The target is a bacterial HPr domain-containing protein: MGAVSKDVTIVNKRGLHARASAKFVGTVAEMDGCRVTVTKDGTCAGGGSILGLMMLGAAKGDTVTLSCEGEAQEARLAELVELVETGFGEE

The starting binder is a nanobody, numbered sequentially along its chain: QLQLVESGGGLVQAGGSMRLSCAASGSISGDVMGWHRQAPGKQRELVAAILGSATEYDDSVKGRFTISRDNTKNTVYLQMNSLKVEDTAVYYCARLPLDEDDGDLYWGQGTQVTVSS

This is the structural model for those sequences.
């Protein structure tokens, strides 16, 4: 089965900085059997890589594409979309 | 403006080794440095990243590639061993300064690596 994906807009002030990236990675760590990637402007990073996510340079207002492929991919994608849309618990 | 210049690319046979270098025009101490690659028709993807002594690697290159840096020369390296045809790509050096207000990402011009079977 092919991957599912969705575009989401970064809403927190600091974007995908170290803390936000760690929160994302921590969520992905519970998603065994599902490959997660995040893409911005043609650059892709694994959802389990804090440094890779930071190096996307995603700032408030930027759009990133979340992709999940594998076990429970639709539900896991929806969970990650919600995490991003709610600003990683940041203002 | 800080500049990044990649070198060391070229043609290599599968199973071979190659080392890429990225020379920065200024200090890279305290920054996240990374190597990304882009194969024809594909998105640019992270290969390896380093911050201080911490390193991260894409699963496809773990055990084969090693990122390192020399802060006295403001240079980052990517040692690539056991090369495969699917490693063929343009390799880009990237810098994310952690001490700048805007946090802009800087890219090199890229260096081509071609792995022949």
């Amino acid at each position: 089965m092919g991957a599912v994906s969705k575009d989401v807009t970064i809403v927190n002030k600091r974007g995908l900085h170290a803390r936000a990236s760690a929160k994302f990675v921590g969520t992905v760590a519970e998603m065994d059997g599902c490959r997660v990637t995040v893409t911005k402007d043609g650059t892709c990073a694994g959802g389990g890589s804090i440094l890779g996510l930071m190096m996307l340079g995603a700032a408030k207002g930027d759009t990133v594409t979340l992709s999940c492929e594998g076990e429970a991919q639709e539900a896991r994608l929806a969970e990650l979309v919600e995490l991003v849309e709610t600003g990683f618990g940041e203002e | 403006q800080l500049q990044l210049v990649e070198s060391g690319g070229g043609l290599v046979q599968a199973g071979g080794s190659m080392r890429l270098s990225c020379a920065a025009s200024g200090s890279i101490s305290g920054d996240v440095m990374g190597w990304h690659r882009q194969a024809p028709g594909k998105q640019r993807e992270l290969v390896a990243a380093i911050l201080g002594s911490a390193t991260e690697y894409d699963d496809s290159v773990k055990g084969r590639f090693t990122i390192s840096r020399d802060n006295t020369k403001n240079t980052v390296y990517l040692q690539m061993n056991s090369l495969k045809v699917e490693d063929t790509a343009v390799y880009y050096c990237a810098r994310l300064p952690l001490d700048e207000d805007d946090g802009d990402l800087y890219w090199g011009q890229g260096t081509q690596v071609t792995v022949s079977s």

All structures and outcomes here come from computational prediction, and none has been confirmed by experiment.

## Round 1: p.Gly103Met

Is the p.Gly103Met variant predicted to bind the target more strongly than the starting binder?

Yes, it appears to. Gly103, in the binder's CDR3 loop, has no steady contact with the target, whereas methionine rests against target Gly57, Ala58 and Ala59. A long, flexible side chain probably covers surface that glycine cannot reach. This variant becomes the parent sequence, the design on which further mutations are made.

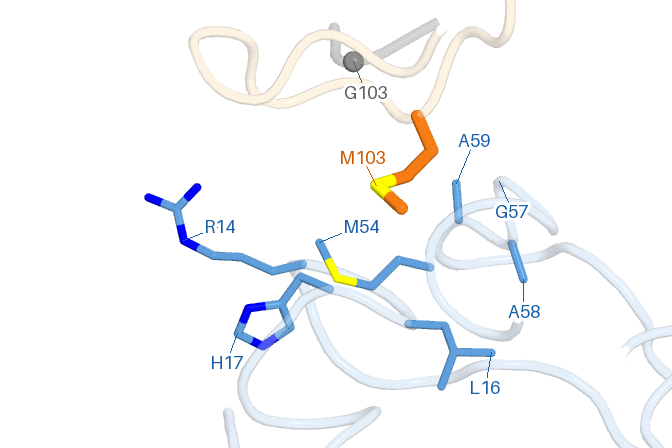
The p.Gly103Met site, with the old residue in gray, the new side chain in orange and target residues, including Gly57, Ala58 and Ala59, in blue. The close-ups each come from a single predicted structure, whose polar contacts are dashed; the text follows the consensus of the predictions, so the two can differ.

## Round 2: p.Leu51Tyr

Is p.Leu51Tyr a gain or a loss for predicted binding?

Seemingly a loss. The binder's Leu51, in CDR2, lies against the target's own Leu51. Tyrosine keeps that contact, while a backbone hydrogen bond between binder Leu46 and target Cys44 disappears. A rigid ring may fit the target leucine less well than a compact aliphatic side chain does. Leucine stays.

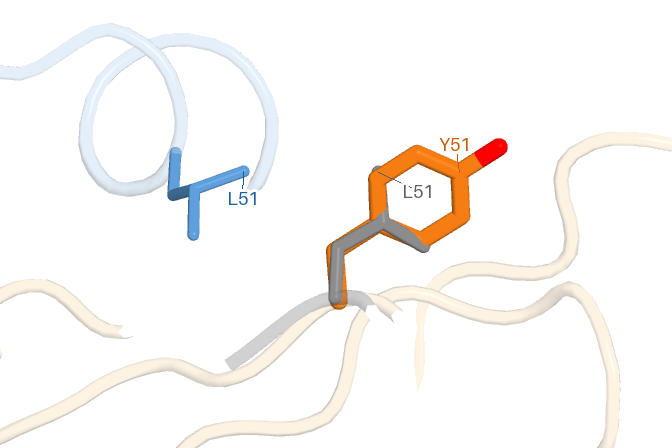
The p.Leu51Tyr mutation beside target Leu51.

## Round 3: p.Leu105Phe

Is it correct to say that p.Leu105Phe outperforms the parent sequence in modelled binding?

No, it underperforms by a wide margin and is dropped. Either residue at this CDR3 position touches target Met55. With phenylalanine, however, binder Met103 loses target Gly57 and Ala59, and binder Arg44 loses its hydrogen bond to target Thr43. This suggests that making room for the ring disturbs other parts of the interface.

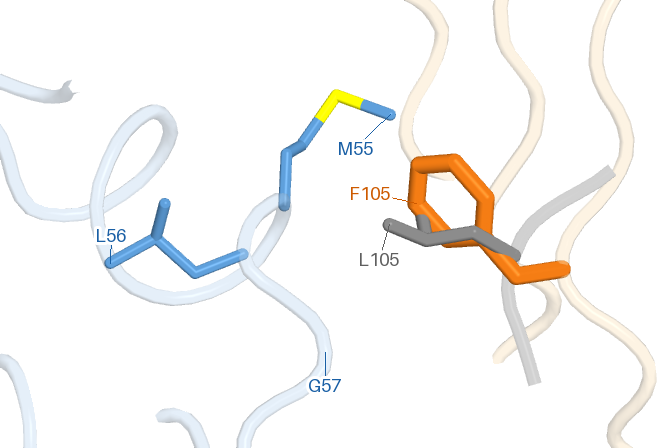
The p.Leu105Phe mutation with target Met55, Leu56 and Gly57.

## Round 4: p.Met33Ile

Is predicted binding preserved, improved or reduced following p.Met33Ile?

Preserved. Both side chains at this CDR1 position only graze target Met55, which may be why their shape matters little. Binder Leu96 loses its contact with that methionine at no evident cost. The parent sequence keeps Met33.

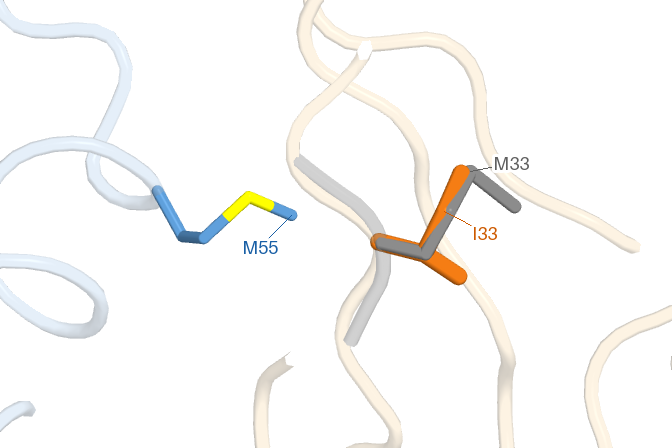
The p.Met33Ile mutation near target Met55.

## Round 5: p.Ala94Ser

If you tried p.Ala94Ser, what outcome for binding would you anticipate?

A predicted decline, so alanine stays. At the base of CDR3, alanine and serine alike make only marginal contact with target Met55. The backbone bond from binder Leu46 to target Cys44 is lost, though that need not be the cause. A polar hydroxyl may simply be ill suited to this spot.

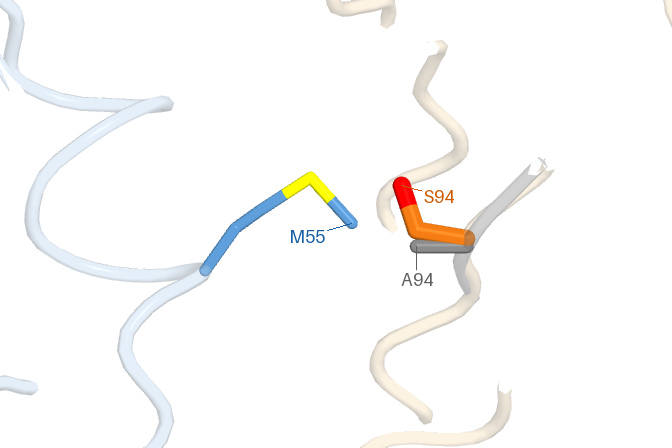
The p.Ala94Ser mutation near target Met55.

## Round 6: p.Thr55Ile

What does p.Thr55Ile do to the binder's computed affinity?

It raises it, and the mutation joins p.Gly103Met in the parent sequence. Neither residue at this CDR2 position touches the target steadily, so the contacts do not explain the gain. The bond between binder Leu46 and target Cys44 disappears here too, which makes its loss a poor explanation for the earlier declines.

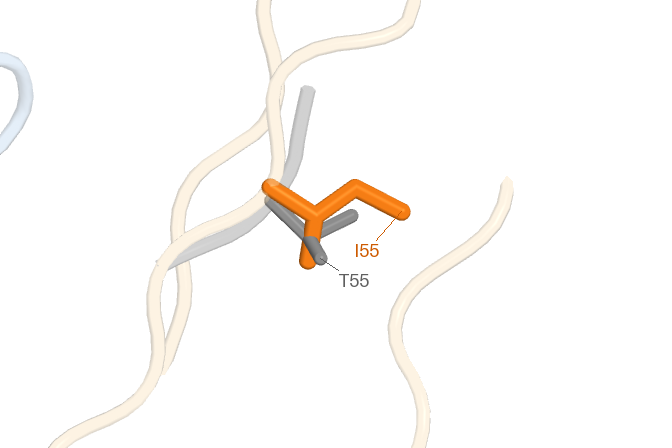
The p.Thr55Ile mutation, with no target residue close enough to draw.

## Round 7: p.Gly34Met

Is the p.Gly34Met variant predicted to bind more strongly?

No, it appears to bind far more weakly. Binder Gly34, in CDR1, just brushes target Met55, and with methionine in its place the complex cannot be modelled with confidence. There may be no room for a long side chain here, and glycine is retained.

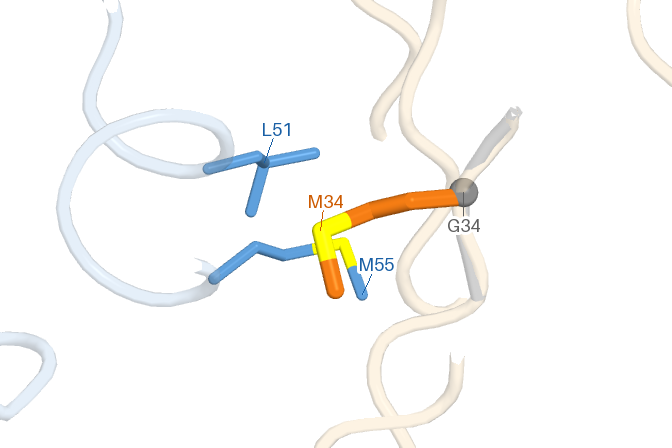
The p.Gly34Met variant laid onto the parent sequence's pose, with target Leu51 and Met55.

## Round 8: p.Leu105Thr

Would you call p.Leu105Thr a gain or a loss for predicted binding?

Seemingly neither; it is a wash. Leucine's nonpolar contact with target Met55 gives way to a hydrogen bond from threonine to that residue's backbone, and binder Trp107 gains contact with target Thr43. The new interactions plausibly offset the lost packing. The parent sequence keeps Leu105.

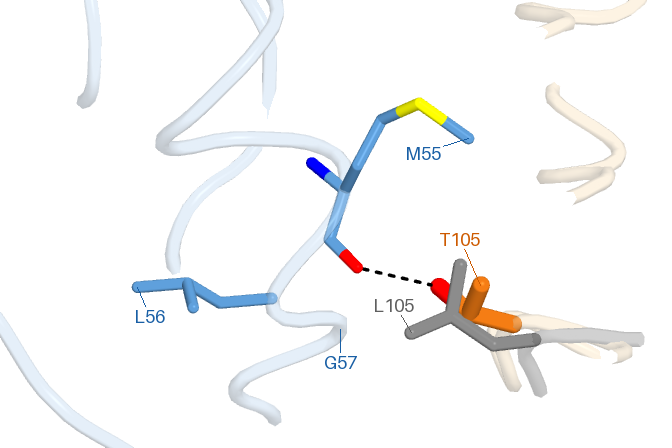
The p.Leu105Thr mutation with target Met55, Leu56 and Gly57.

## Round 9: p.Ala49Met

Is it fair to say that p.Ala49Met outperforms the parent sequence in modelled binding?

No, it falls far short. Binder Ala49, in CDR2, sets its methyl group against target Leu51, while the methionine variant has no reliable placement on the target. Where alanine already bridges the gap, a longer side chain probably holds the surfaces apart. Alanine remains.

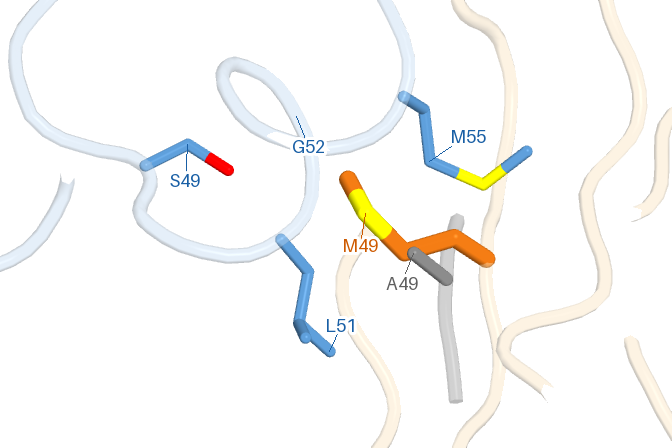
The p.Ala49Met mutation with target Ser49, Leu51, Gly52 and Met55.

## Round 10: p.Leu105Tyr

Is predicted binding preserved, improved or reduced following p.Leu105Tyr?

Greatly reduced, and the mutation is set aside. Leucine lies against target Met55, but tyrosine yields no trustworthy model of the complex. With phenylalanine also costly and threonine tolerated, aromatic bulk looks more troublesome here than polarity.

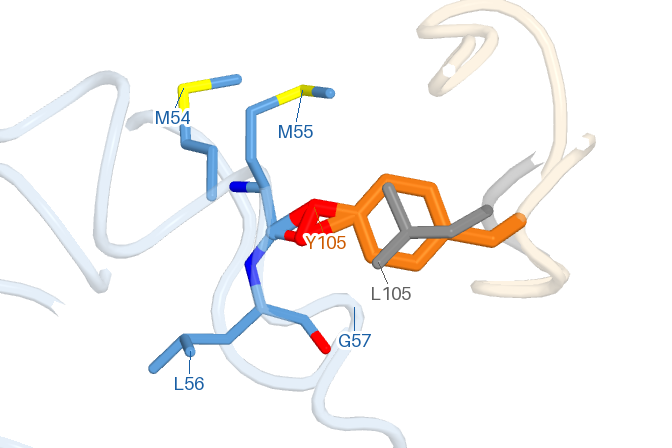
The p.Leu105Tyr mutation with target Met54, Met55, Leu56 and Gly57.

## Round 11: p.Ala54Glu

If you tried p.Ala54Glu, what would you expect for binding?

Essentially no predicted change. Alanine and glutamate at this CDR2 position both scarcely reach target Leu51, so the added charge can probably stay in solvent. The parent sequence is unchanged.

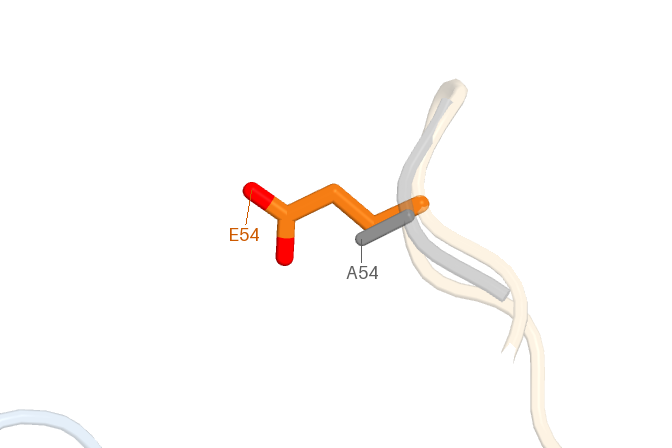
The p.Ala54Glu mutation, with no target residue near enough to show.

## Round 12: p.Glu56Ala

What does p.Glu56Ala do to computed affinity?

It lowers it sharply. Binder Glu56, in CDR2, lies against target Ser49 and Leu51 and forms hydrogen bonds with the serine and with the leucine's backbone. Alanine keeps only the packing against that leucine. Binder Met103 picks up target Leu16, His17 and Met54, but these contacts apparently cannot replace the polar anchor. Glutamate stays.

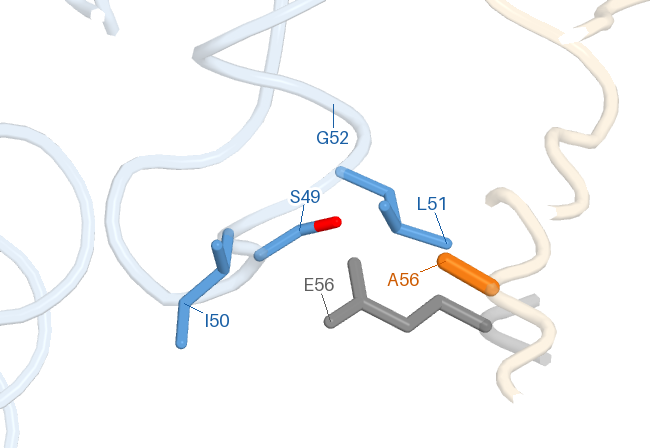
The p.Glu56Ala mutation with target Ser49, Ile50, Leu51 and Gly52.

## Round 13: p.Gly34Leu

Is the p.Gly34Leu variant predicted to bind more strongly?

No, it appears much weaker and is discarded. Glycine's glancing contact with target Met55 again gives way to a complex with no dependable arrangement. Leucine and methionine both fare badly, which points to a lack of space, either at the interface or within the nanobody itself.

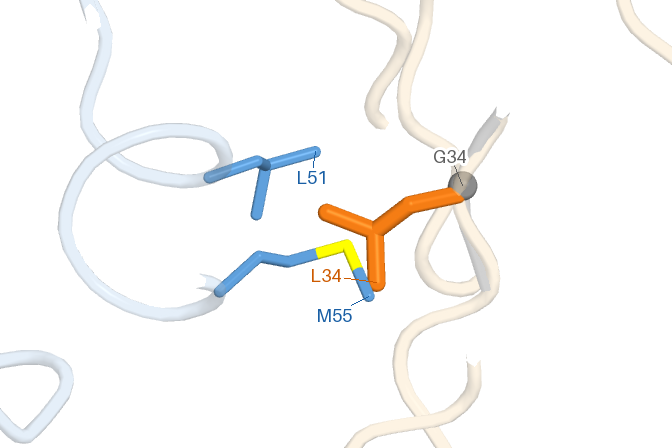
The p.Gly34Leu variant laid onto the parent sequence's pose, with target Leu51 and Met55.

## Round 14: p.Ala94Met

In your view, is p.Ala94Met a gain or a loss for predicted binding?

Seemingly a large loss. Methionine presses against target Met55, which alanine hardly reaches, so the added contact alone does not account for the result. It may crowd a target residue that other binder side chains already surround. Since serine also does worse, the position seems to suit something both small and nonpolar, and alanine is kept.

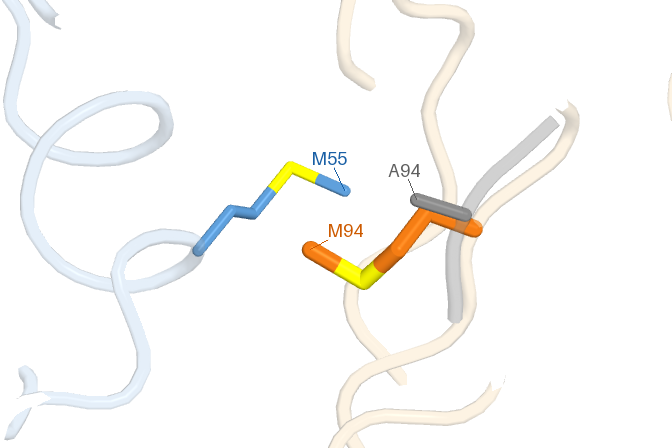
The p.Ala94Met mutation beside target Met55.

## Round 15: p.Leu51Tyr

With p.Thr55Ile now present, is it correct to say that p.Leu51Tyr outperforms the parent sequence in modelled binding?

No, this time it underperforms severely and is again left out. Tyrosine still meets target Leu51, as leucine does, and the contacts do not explain the larger penalty. A loss in both backgrounds strengthens the inference that the ring fits poorly.

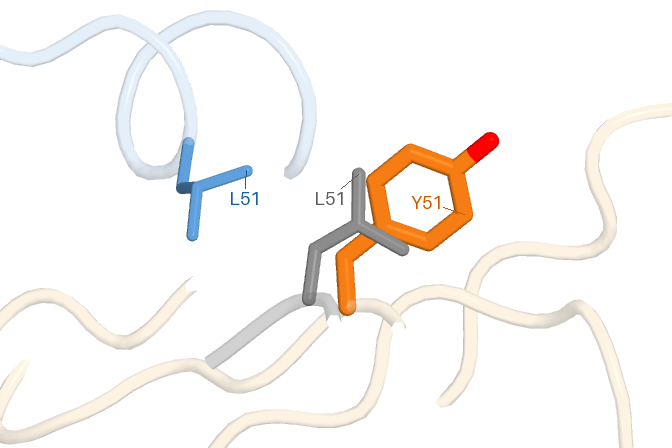
The p.Leu51Tyr mutation next to target Leu51.

## Round 16: p.Leu51Trp

Is predicted binding preserved, improved or reduced following p.Leu51Trp?

Reduced. Tryptophan keeps the contact with target Leu51 and extends to target Ala18 and Met54, yet touching more residues brings no net benefit. Together with the tyrosine results, this suggests that leucine's shape matters more than added surface. Leucine remains in place.

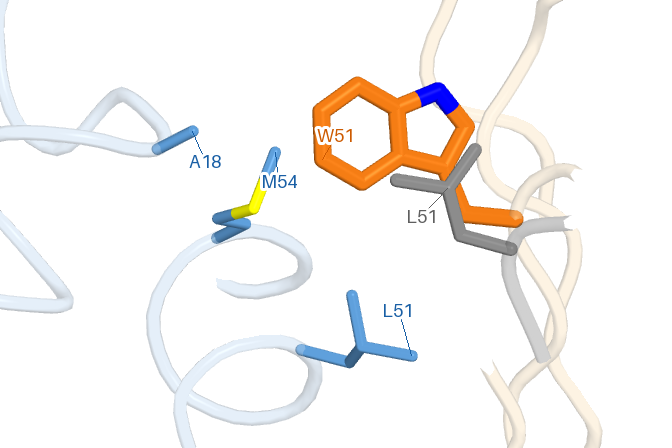
The p.Leu51Trp mutation with target Ala18, Leu51 and Met54.

## Round 17: p.Glu56His

If you tried p.Glu56His, what outcome for binding would you anticipate?

A steep predicted decline, so glutamate is retained. Histidine still touches target Ser49 and Leu51 and hydrogen-bonds to the serine, and binder Met103 gains target His17 and Ala58. As with alanine, though, the bond to the backbone of target Leu51 is missing. That leucine sits near the start of a helix, where exposed backbone NH groups tend to favor a carboxylate, which may explain why neither replacement serves.

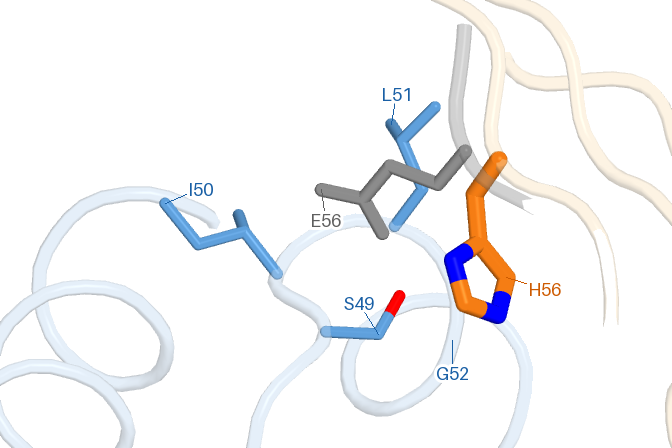
The p.Glu56His mutation with target Ser49, Ile50, Leu51 and Gly52.

## Round 18: p.Pro97Val

What does p.Pro97Val do to computed affinity?

It raises it, and the mutation is kept. Neither proline nor valine at this CDR3 position contacts the target steadily, but the rest of the loop changes partners. Binder Glu100 gains a backbone hydrogen bond with target Arg14, and binder Met103 leaves target Ala59 while gaining Leu16 and His17. Removing proline's backbone constraint may let CDR3 settle against this target loop.

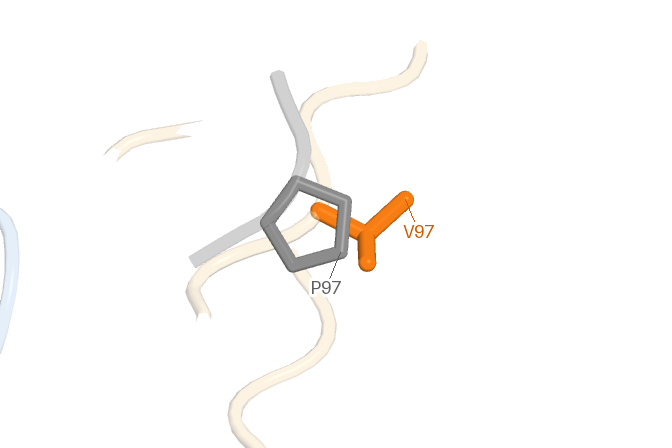
The p.Pro97Val mutation, with no target residue close enough to draw.

## What does this target want from a binder?

The best design combines p.Thr55Ile, p.Pro97Val and p.Gly103Met. It is predicted to bind far better than the starting nanobody, and its interface is modelled with confidence.

Its sequence is: QLQLVESGGGLVQAGGSMRLSCAASGSISGDVMGWHRQAPGKQRELVAAILGSAIEYDDSVKGRFTISRDNTKNTVYLQMNSLKVEDTAVYYCARLVLDEDDMDLYWGQGTQVTVSS

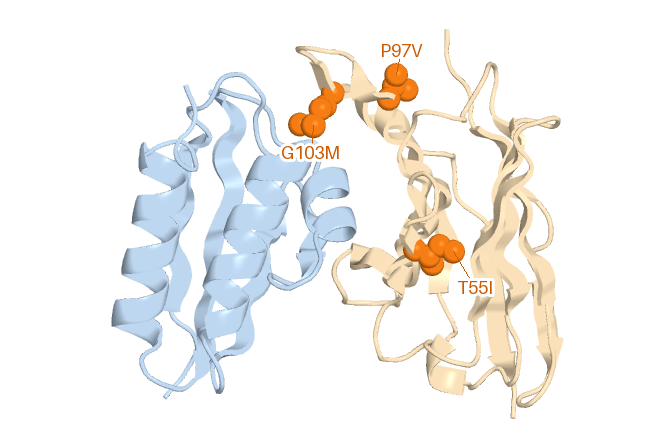
The whole final complex, with the target in pale blue, the binder in pale orange and the side chains that differ from the start as orange spheres.

The predictions favor a close, largely aliphatic fit around the target's helical Leu51, Met54 and Met55. Binder Ala49 and Leu51 meet target Leu51, binder Leu96 and Leu98 cover target Met54, and binder Val32, His36, Leu96 and Leu105 surround target Met55.

Polar contacts flank this patch. Glutamate is strongly preferred at binder position 56, where it bonds to target Ser49 and the backbone of target Ile50 and Leu51. In the binder's framework, Arg44 pairs its backbone with target Gly42 and Cys44 and also bonds to target Thr43, although no round tests it directly. In CDR3, the models favor methionine at 103, reaching target Leu16 and His17, and valine over proline at 97. That valine, like isoleucine at binder position 55, seems to help indirectly.

What the predictions mainly disfavor is added bulk around the central patch. They argue for keeping binder Gly34, Ala49 and Ala94 small, with position 94 also nonpolar, and for avoiding aromatic rings at binder positions 51 and 105.